The target is a DOMON-like domain-containing protein from Parasphingorhabdus.

Target sequence: MNSEIDPKAYSENSWSLFCHPDHPADRIEAITVSQEWTESGQLWLRYHIDGELNAISTPDPANGERRDNLWQTTCCELFVRIPGDEAYGEYNFSPSSQWAAYQFSAFRKDMANMEVPGVPEIYCDASETHLALETTLLLPERFDNQDLKASFSVVIEEVDGPKSFWAVAHPAGVPEFHHRDCFSADLKASKAL

Starting minibinder, 63 residues: MKRSVYEYLKDVLLEWARERGLLREIERIFRQLPRIRYKYSNGVLTIRITLADGSSIIIIIRL

A model of the two together, with the target as the first chain:
């Protein structure tokens, strides 16, 4: 059962991430990502990390400006691609409220800042046993009115130093979130269309 | 240097509380390991603390 009595949406709108086996994290039990479209057509995402909150290192909250290299510490990521295209977009979301958006013409090729309709809104919540990041954003207009392929990933940096790499899929080898095989999540077109 | 967001929020709230005579109250709340929702925007940190009885406290701090 994907839900108690309602199978409709949870498995289609929710994904478990898997820890890359070469970078184990014993203090993190699970990471799940949930997706919805808002009534206004914005993408809503929630990255929910179950584990020892105090083991998770995060940068301090800061003004929500674009910043490079957010992945060097705890960071939530969205990759999005139009089915059939080699090109894709990458978002990074930090618990600090800082973010990045990049576009690529093919696997790691021609990386450039992606122009975005607006700053992603970021909220976080935490307890002894979880950290979550929620974001609401408008994707660039070229993604409108169609189903999309997506990938979700999270880098966890622990306070004691090690990093772990969580994704919907891990191709053989080192962690590689950009790998085409990671784009296994289907984002159905918004109902507003 | 490296710290959890919980340590950061605790430090900010204790400093805020010290100037208001609320240190014991904030320390008591944090011993209950509360759920905290937060957002930082334009120099303002908004914090919602959910207490064990399900009630919430909202604290808004300009940093």
């Amino acid at each position: 059962m994907n839900s108690e009595i309602d199978p409709k949406a949870y498995s289609e709108n929710s994904w478990s991430l898997f820890c890359h086996p070469d970078h184990p994290a014993d203090r993190i039990e699970a990471i799940t990502v949930s997706q919805e479209w808002t009534e206004s057509g914005q993408l809503w995402l929630r990255y929910h990390i179950d584990g020892e909150l105090n083991a998770i290192s995060t940068p301090d909250p800061a003004n929500g400006e674009r910043r490079d290299n957010l992945w060097q510490t705890t960071c939530c990521e969205l990759f999005v691609r139009i089915p059939g295209d080699e090109a894709y977009g990458e978002y990074n979301f930090s618990p600090s409220s800082q973010w990045a958006a990049y576009q690529f013409s093919a696997f790691r090729k021609d990386m450039a800042n992606m122009e975005v309709p607006g700053v992603p809104e970021i909220y976080c919540d935490a307890s002894e046993t979880h950290l979550a990041l929620e974001t609401t954003l408008l994707l660039p207009e070229r993604f409108d009115n169609q189903d999309l392929k997506a990938s979700f990933s999270v880098v966890i940096e622990e306070v004691d130093g090690p990093k772990s790499f969580w994704a919907v899929a891990h191709p053989a080898g080192v962690p590689e979130f950009h790998h085409r095989d990671c784009f296994s999540a289907d984002l159905k077109a918004s109902k507003a269309l | 240097m490296k710290r959890s967001v919980y340590e950061y929020l605790k430090d900010v709230l204790l400093e805020w509380a010290r100037e208001r005579g609320l240190l014991r109250e904030i320390e008591r709340i944090f011993r209950q390991l509360p759920r905290i929702r937060y957002k930082y925007s334009n120099g303002v940190l908004t914090i919602r603390i959910t207490l064990a009885d399900g009630s919430s406290i909202i604290i808004i701090i300009r940093l």

All structures and binding effects here are computed, and it would take experiments to confirm them.

## Candidate 1: Y6K and L45H

In the binder's first helix, Tyr6 rests against the target's Leu53, while Leu45, in its second strand, has no consistent target contact. Making Y6K and L45H together sharply reduces predicted binding.

Lys6 still touches Leu53 and adds a salt bridge to target Glu128. His45 reaches target Pro61, but binder Tyr38 loses its contact with that proline, and binder Ser4 and Val5 lose hydrogen bonds to the target. These losses may outweigh the gains, though neither mutation can be blamed alone.

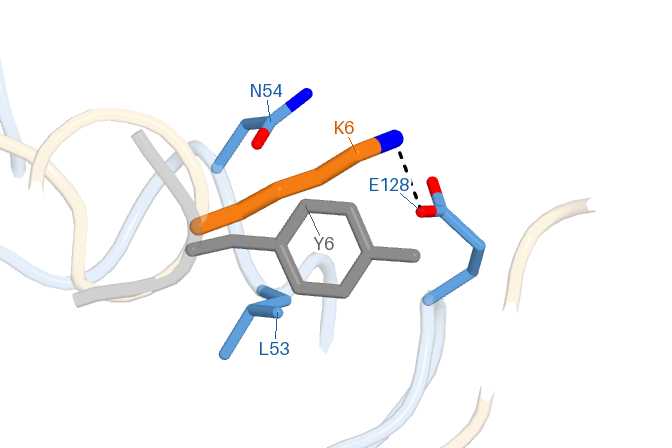
Y6K beside target Leu53, Asn54 and Glu128, with the old side chain in gray, the new one in orange and target residues in blue. Each close-up shows one of several predicted models, with close polar atoms joined by dashes; the text goes by what most predictions agree on, which may be fewer bonds.

## Candidate 2: Y6F

Y6F removes the hydroxyl from the binder ring that lies against target Leu53. By the model, this candidate is less likely to bind.

Phe6 keeps the Leu53 contact, and binder Tyr38 even gains a hydrogen bond to the backbone of target Pro95. The contacts do not explain the drop.

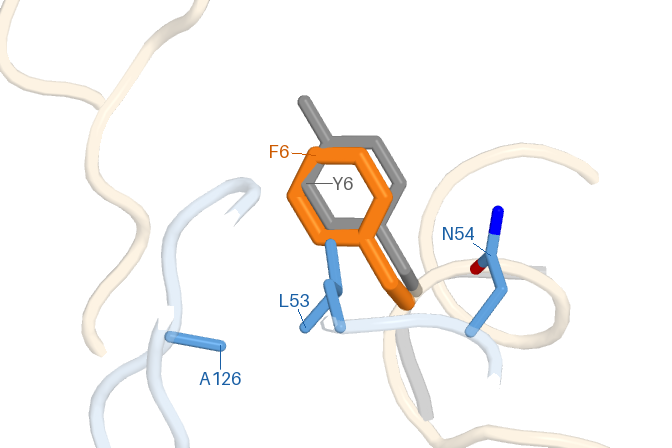
Y6F with target Leu53, Asn54 and Ala126.

## Candidate 3: N42D

Asn42 sits in a binder loop and uses its backbone to hydrogen-bond with target Asn63. N42D gives it a negative charge, and predicted binding is essentially unchanged.

Asp42 makes the same bond, probably because a backbone interaction depends little on the side chain. The mutation is not kept.

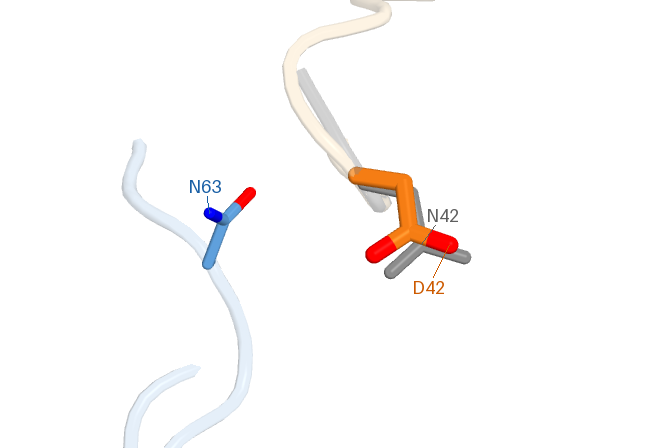
N42D next to target Asn63.

## Candidate 4: L45M

L45M puts a longer, more flexible side chain in place of binder Leu45, which has no regular partner on the target. Predicted binding is reduced.

Met45 reaches target Pro61, and binder Tyr38 loses its contact there. The same exchange accompanies His45 in candidate 1, suggesting that these side chains compete with Tyr38 for the proline.

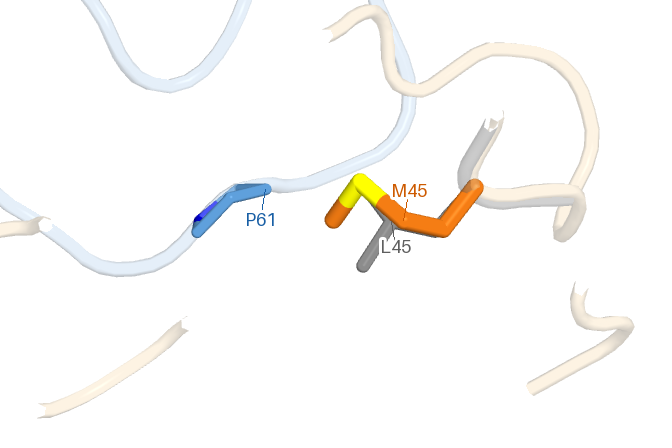
L45M beside target Pro61.

## Candidate 5: L33M

Binder Leu33, a loop residue, only grazes target Glu128. With L33M, the design is about as likely to bind as before, by the model.

Met33 makes fuller contact with Glu128, while binder Val5 gains contact with target Leu53 and loses its backbone hydrogen bond to target Thr58. These shifts may cancel out, and the starting design stays in place.

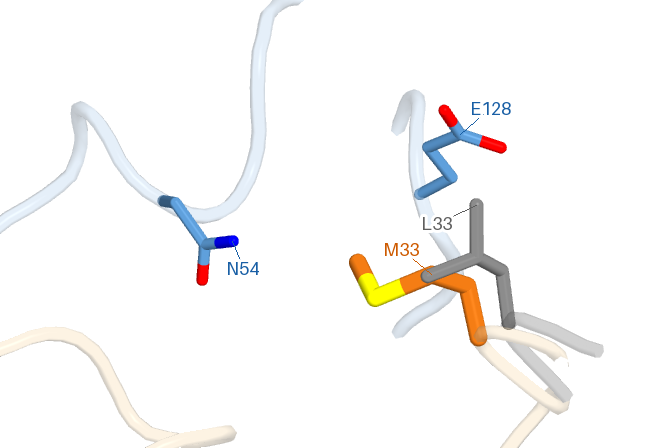
L33M with target Asn54 and Glu128.

## Candidate 6: E7K and P34S

E7K reverses the charge of a binder helix residue that brushes target Asn54. P34S replaces a loop proline lightly touching target Ala126 and Ser127. The pair reduces predicted binding.

Lys7 has no lasting target contact, and Ser34 stays peripheral. Binder Arg35 and Ile36 gain some packing, but Val5 loses its bond to target Thr58 and Tyr38 leaves target Pro61. The harm may be indirect, and either mutation could cause it.

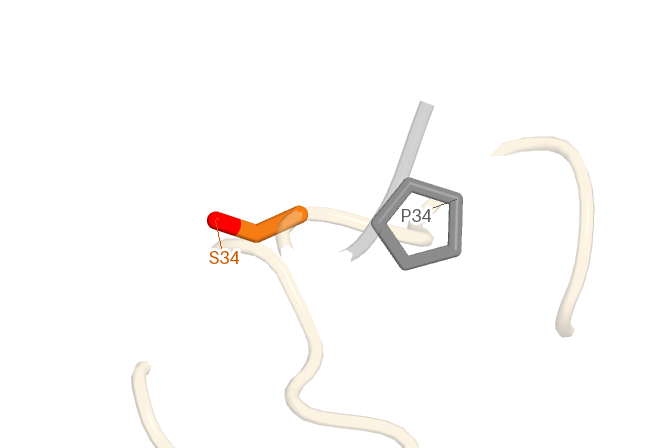
P34S, with no target residue close enough to draw.

## Candidate 7: P34E

P34E puts an acidic side chain at the same binder position, on the fringe of target Ala126 and Ser127. Predicted binding stays about the same.

Glu34 touches those residues as lightly as proline does, so the rigid ring seems dispensable here. The mutation is not carried forward.

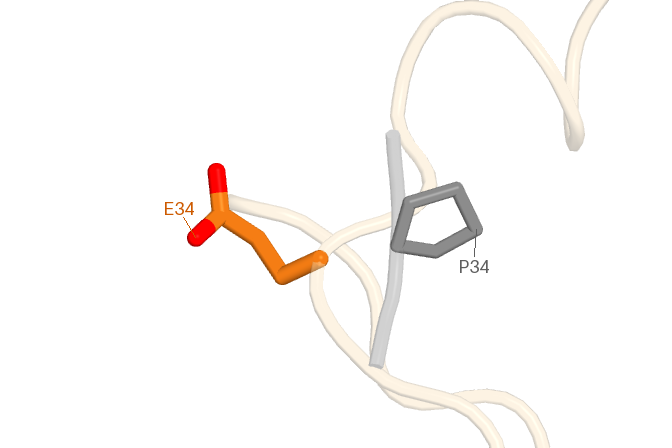
P34E, with no target residue near enough to show.

## Candidate 8: Y38Q and Y40D

Y38Q and Y40D replace two rings in the binder's first strand with smaller polar groups. Tyr38 lies against target Pro61 and Cys124 and pairs with the Cys124 backbone. Tyr40 covers target Pro61, Ala62 and Asn63 and makes a backbone hydrogen bond to target Ser97. This candidate is far less likely to bind, by the model.

No reliable bound arrangement emerges. Stripping aromatic surface from around Pro61 is a plausible cause, but the two effects cannot be separated.

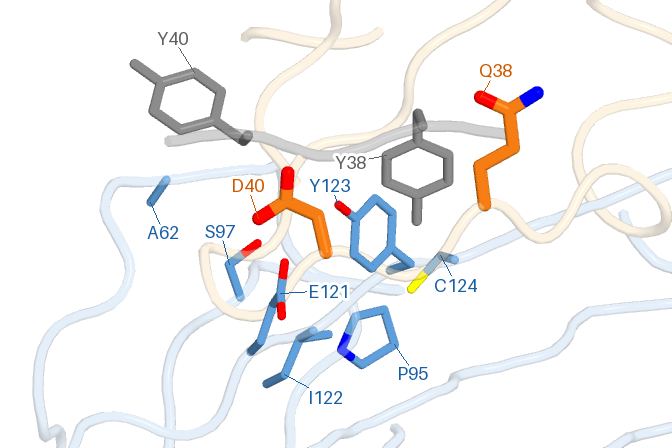
Y38Q and Y40D laid onto the earlier design's pose, with target residues including Ala62, Pro95, Ser97 and Cys124.

## Candidate 9: E7N and Y38D

E7N neutralizes the binder glutamate at the edge of target Asn54, and Y38D swaps the ring on target Pro61 and Cys124 for a short acid. Predicted binding is greatly reduced.

Again, the binder cannot be placed with confidence. A charge would suit this nonpolar patch poorly, making Asp38 the likelier culprit, although it is not tested alone.

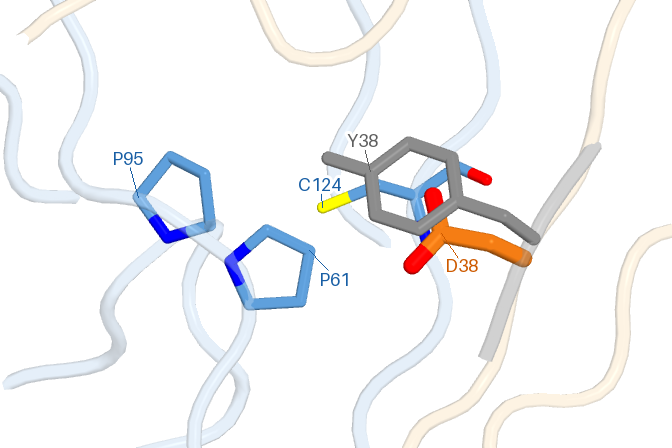
Y38D with target Pro61, Pro95 and Cys124.

## Candidate 10: K39N

Lys39, in the binder's first strand, leans on target Tyr123. K39N makes it shorter and neutral. Predicted binding is improved, and this becomes the best design so far.

Asn39 keeps the Tyr123 contact and hydrogen-bonds to the backbone of target Ile122, while binder Tyr38 gains a bond to the backbone of target Pro95. A compact amide may fit along the target's strand better than a long, charged lysine.

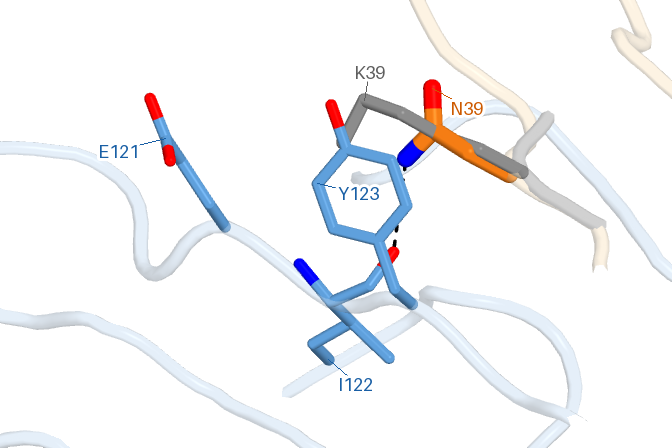
K39N alongside target Glu121, Ile122 and Tyr123.

## Candidate 11: Y6S and N39S

Y6S shrinks the binder residue on target Leu53, and N39S shortens the asparagine that meets target Ile122 and Tyr123. Compared with the K39N design, predicted binding is strongly reduced.

Ser6 still touches Leu53 and hydrogen-bonds to target Asn54, but binder Ser4 loses its own bond to Asn54. Ser39 keeps Tyr123 and loses the Ile122 bond. Serine may be too small at either position, or both.

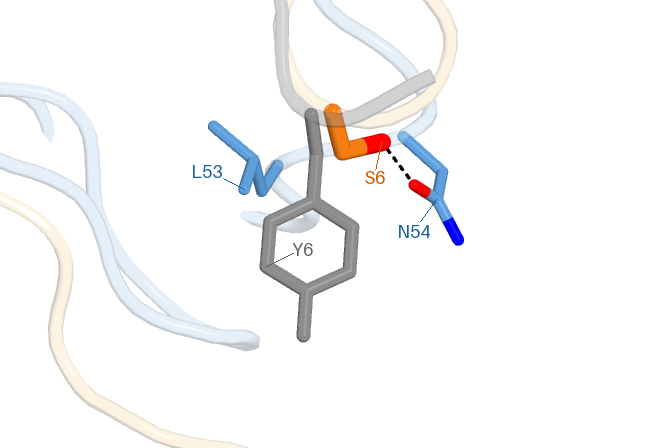
Y6S near target Leu53 and Asn54.

## Candidate 12: Y6F and Y40M

Y6F and Y40M alter the binder tyrosines that touch target Leu53 and the target's Pro61 to Asn63 loop, respectively. Together they leave predicted binding roughly unchanged, and neither is kept.

Phe6 now reaches target Ala126 and Ser127 as well as Leu53. Met40 holds Pro61 and Ala62 but gives up Asn63, and binder Leu45 settles against Pro61. Met40 might offset the cost of Y6F seen in candidate 2, though that comparison lacks Asn39.

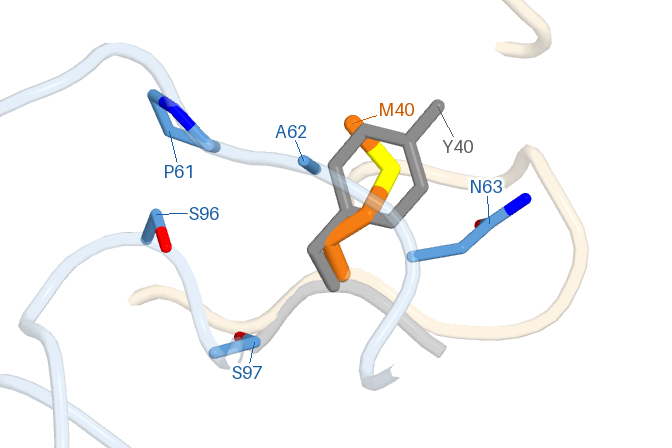
Y40M with target Pro61, Ala62, Asn63, Ser96 and Ser97.

## Candidate 13: R37M

Arg37, in the binder's first strand, rests on target Tyr123 and Asp125 and forms salt bridges with Asp125 and Glu134. It also sits near the target's positive Arg46. R37M removes its charge, and the model finds the candidate less likely to bind.

Met37 retains only nonionic contact with Asp125. The lost salt bridges and Tyr123 contact apparently matter more than any relief of repulsion from Arg46.

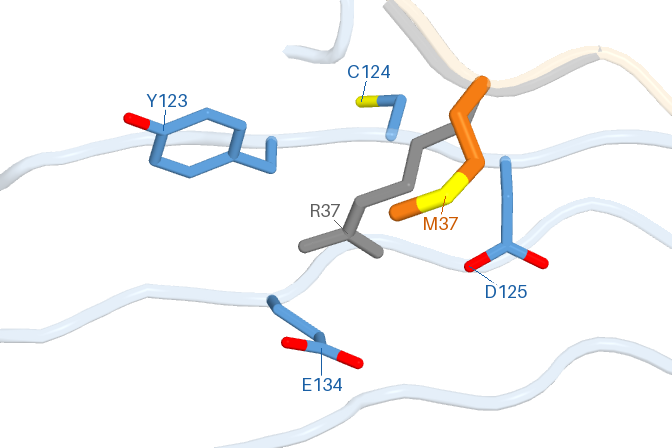
R37M facing target Tyr123, Cys124, Asp125 and Glu134.

## Candidate 14: Y6M and Y40M

Y6M replaces the binder tyrosine on target Leu53, and Y40M replaces the one on target Pro61, Ala62 and Asn63. Predicted binding is improved, so both join Asn39 in the best design so far.

Met6 spans target Leu53, Ala126 and Ser127, and Met40 sits on Pro61 and Ala62. Only position 6 differs from candidate 12, so methionine is favored over phenylalanine in this setting. Both touch the same residues, but the flexible chain may fit them more closely. Met40's own contribution remains uncertain.

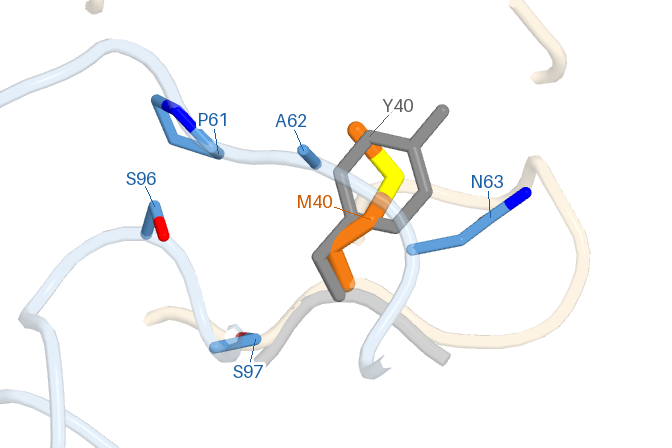
Y40M amid target Pro61, Ala62, Asn63, Ser96 and Ser97.

## Candidate 15: L45I

In the best design so far, binder Leu45 touches target Pro61. L45I moves the side chain's branch closer to the backbone. Predicted binding is reduced, and leucine stays.

Ile45 still meets Pro61, but binder Lys2 loses contact with target Val159, Val5 its bond to target Thr58, and Met6 its contact with target Ser127. The new shape may shift how the binder sits.

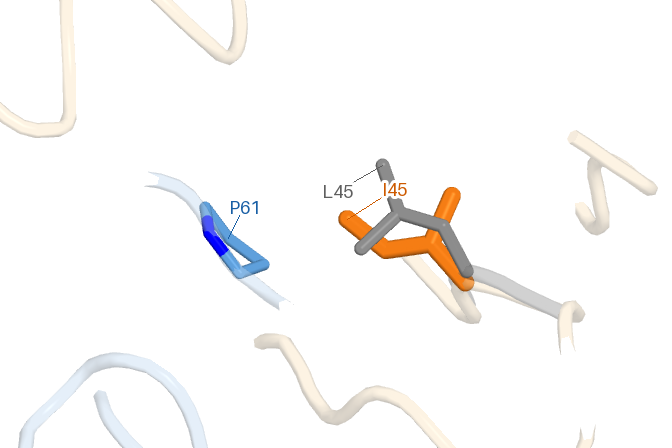
L45I beside target Pro61.

## Candidate 16: Y38F

Binder Tyr38 lies against target Pro61 and Cys124 and hydrogen-bonds to the backbone of target Pro95. Y38F deletes its hydroxyl. By the model, the result is less likely to bind.

Phe38 preserves the packing and the backbone pairing with Cys124, but the Pro95 bond is gone, and binder Lys2, Val5 and Met6 also lose contacts. The hydroxyl probably helps hold the binder in position.

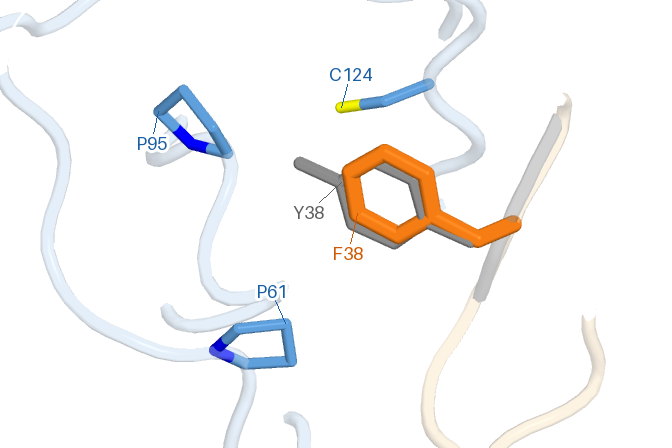
Y38F with target Pro61, Pro95 and Cys124.

## What this target wants

The best design overall is candidate 14, carrying Y6M, K39N and Y40M. Its predicted binding is improved over the start, and its interface is modelled with confidence.

Final sequence: MKRSVMEYLKDVLLEWARERGLLREIERIFRQLPRIRYNMSNGVLTIRITLADGSSIIIIIRL

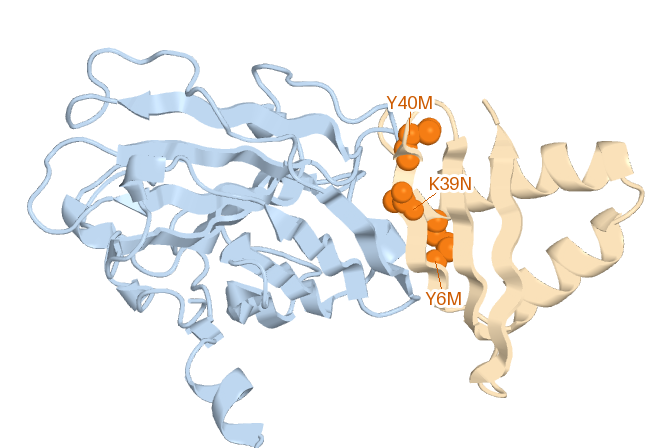
The final complex, with the target in pale blue, the binder in pale orange and side chains that differ from the start as orange spheres.

The predictions favor a binder strand that pairs, through the backbones of Ile36 and Tyr38, with target Ala126 and Cys124. On that strand, they favor a positive Arg37 facing target Asp125 and Glu134, and a tyrosine at 38 offering its ring to target Pro61 and its hydroxyl to target Pro95. Asparagine is preferred to lysine at 39, although its bond to target Ile122 does not persist in the final model. Position 40 accepts tyrosine or methionine against target Pro61 and Ala62.

Near the binder's N terminus, the favored choice is a flexible, nonpolar Met6, tested only alongside Met40. Binder Lys2 and Arg3 form salt bridges with target Glu157 and Asp60, respectively, though neither is varied. The single mutations at binder loop positions 33, 34 and 42 make little difference.

The predictions argue against replacing binder Leu45, removing the charge at 37 or losing the hydroxyl at 38. The largest predicted losses all come from paired mutations that include a small polar or charged residue at binder position 6, 38 or 40, where sizeable, largely nonpolar side chains fare best.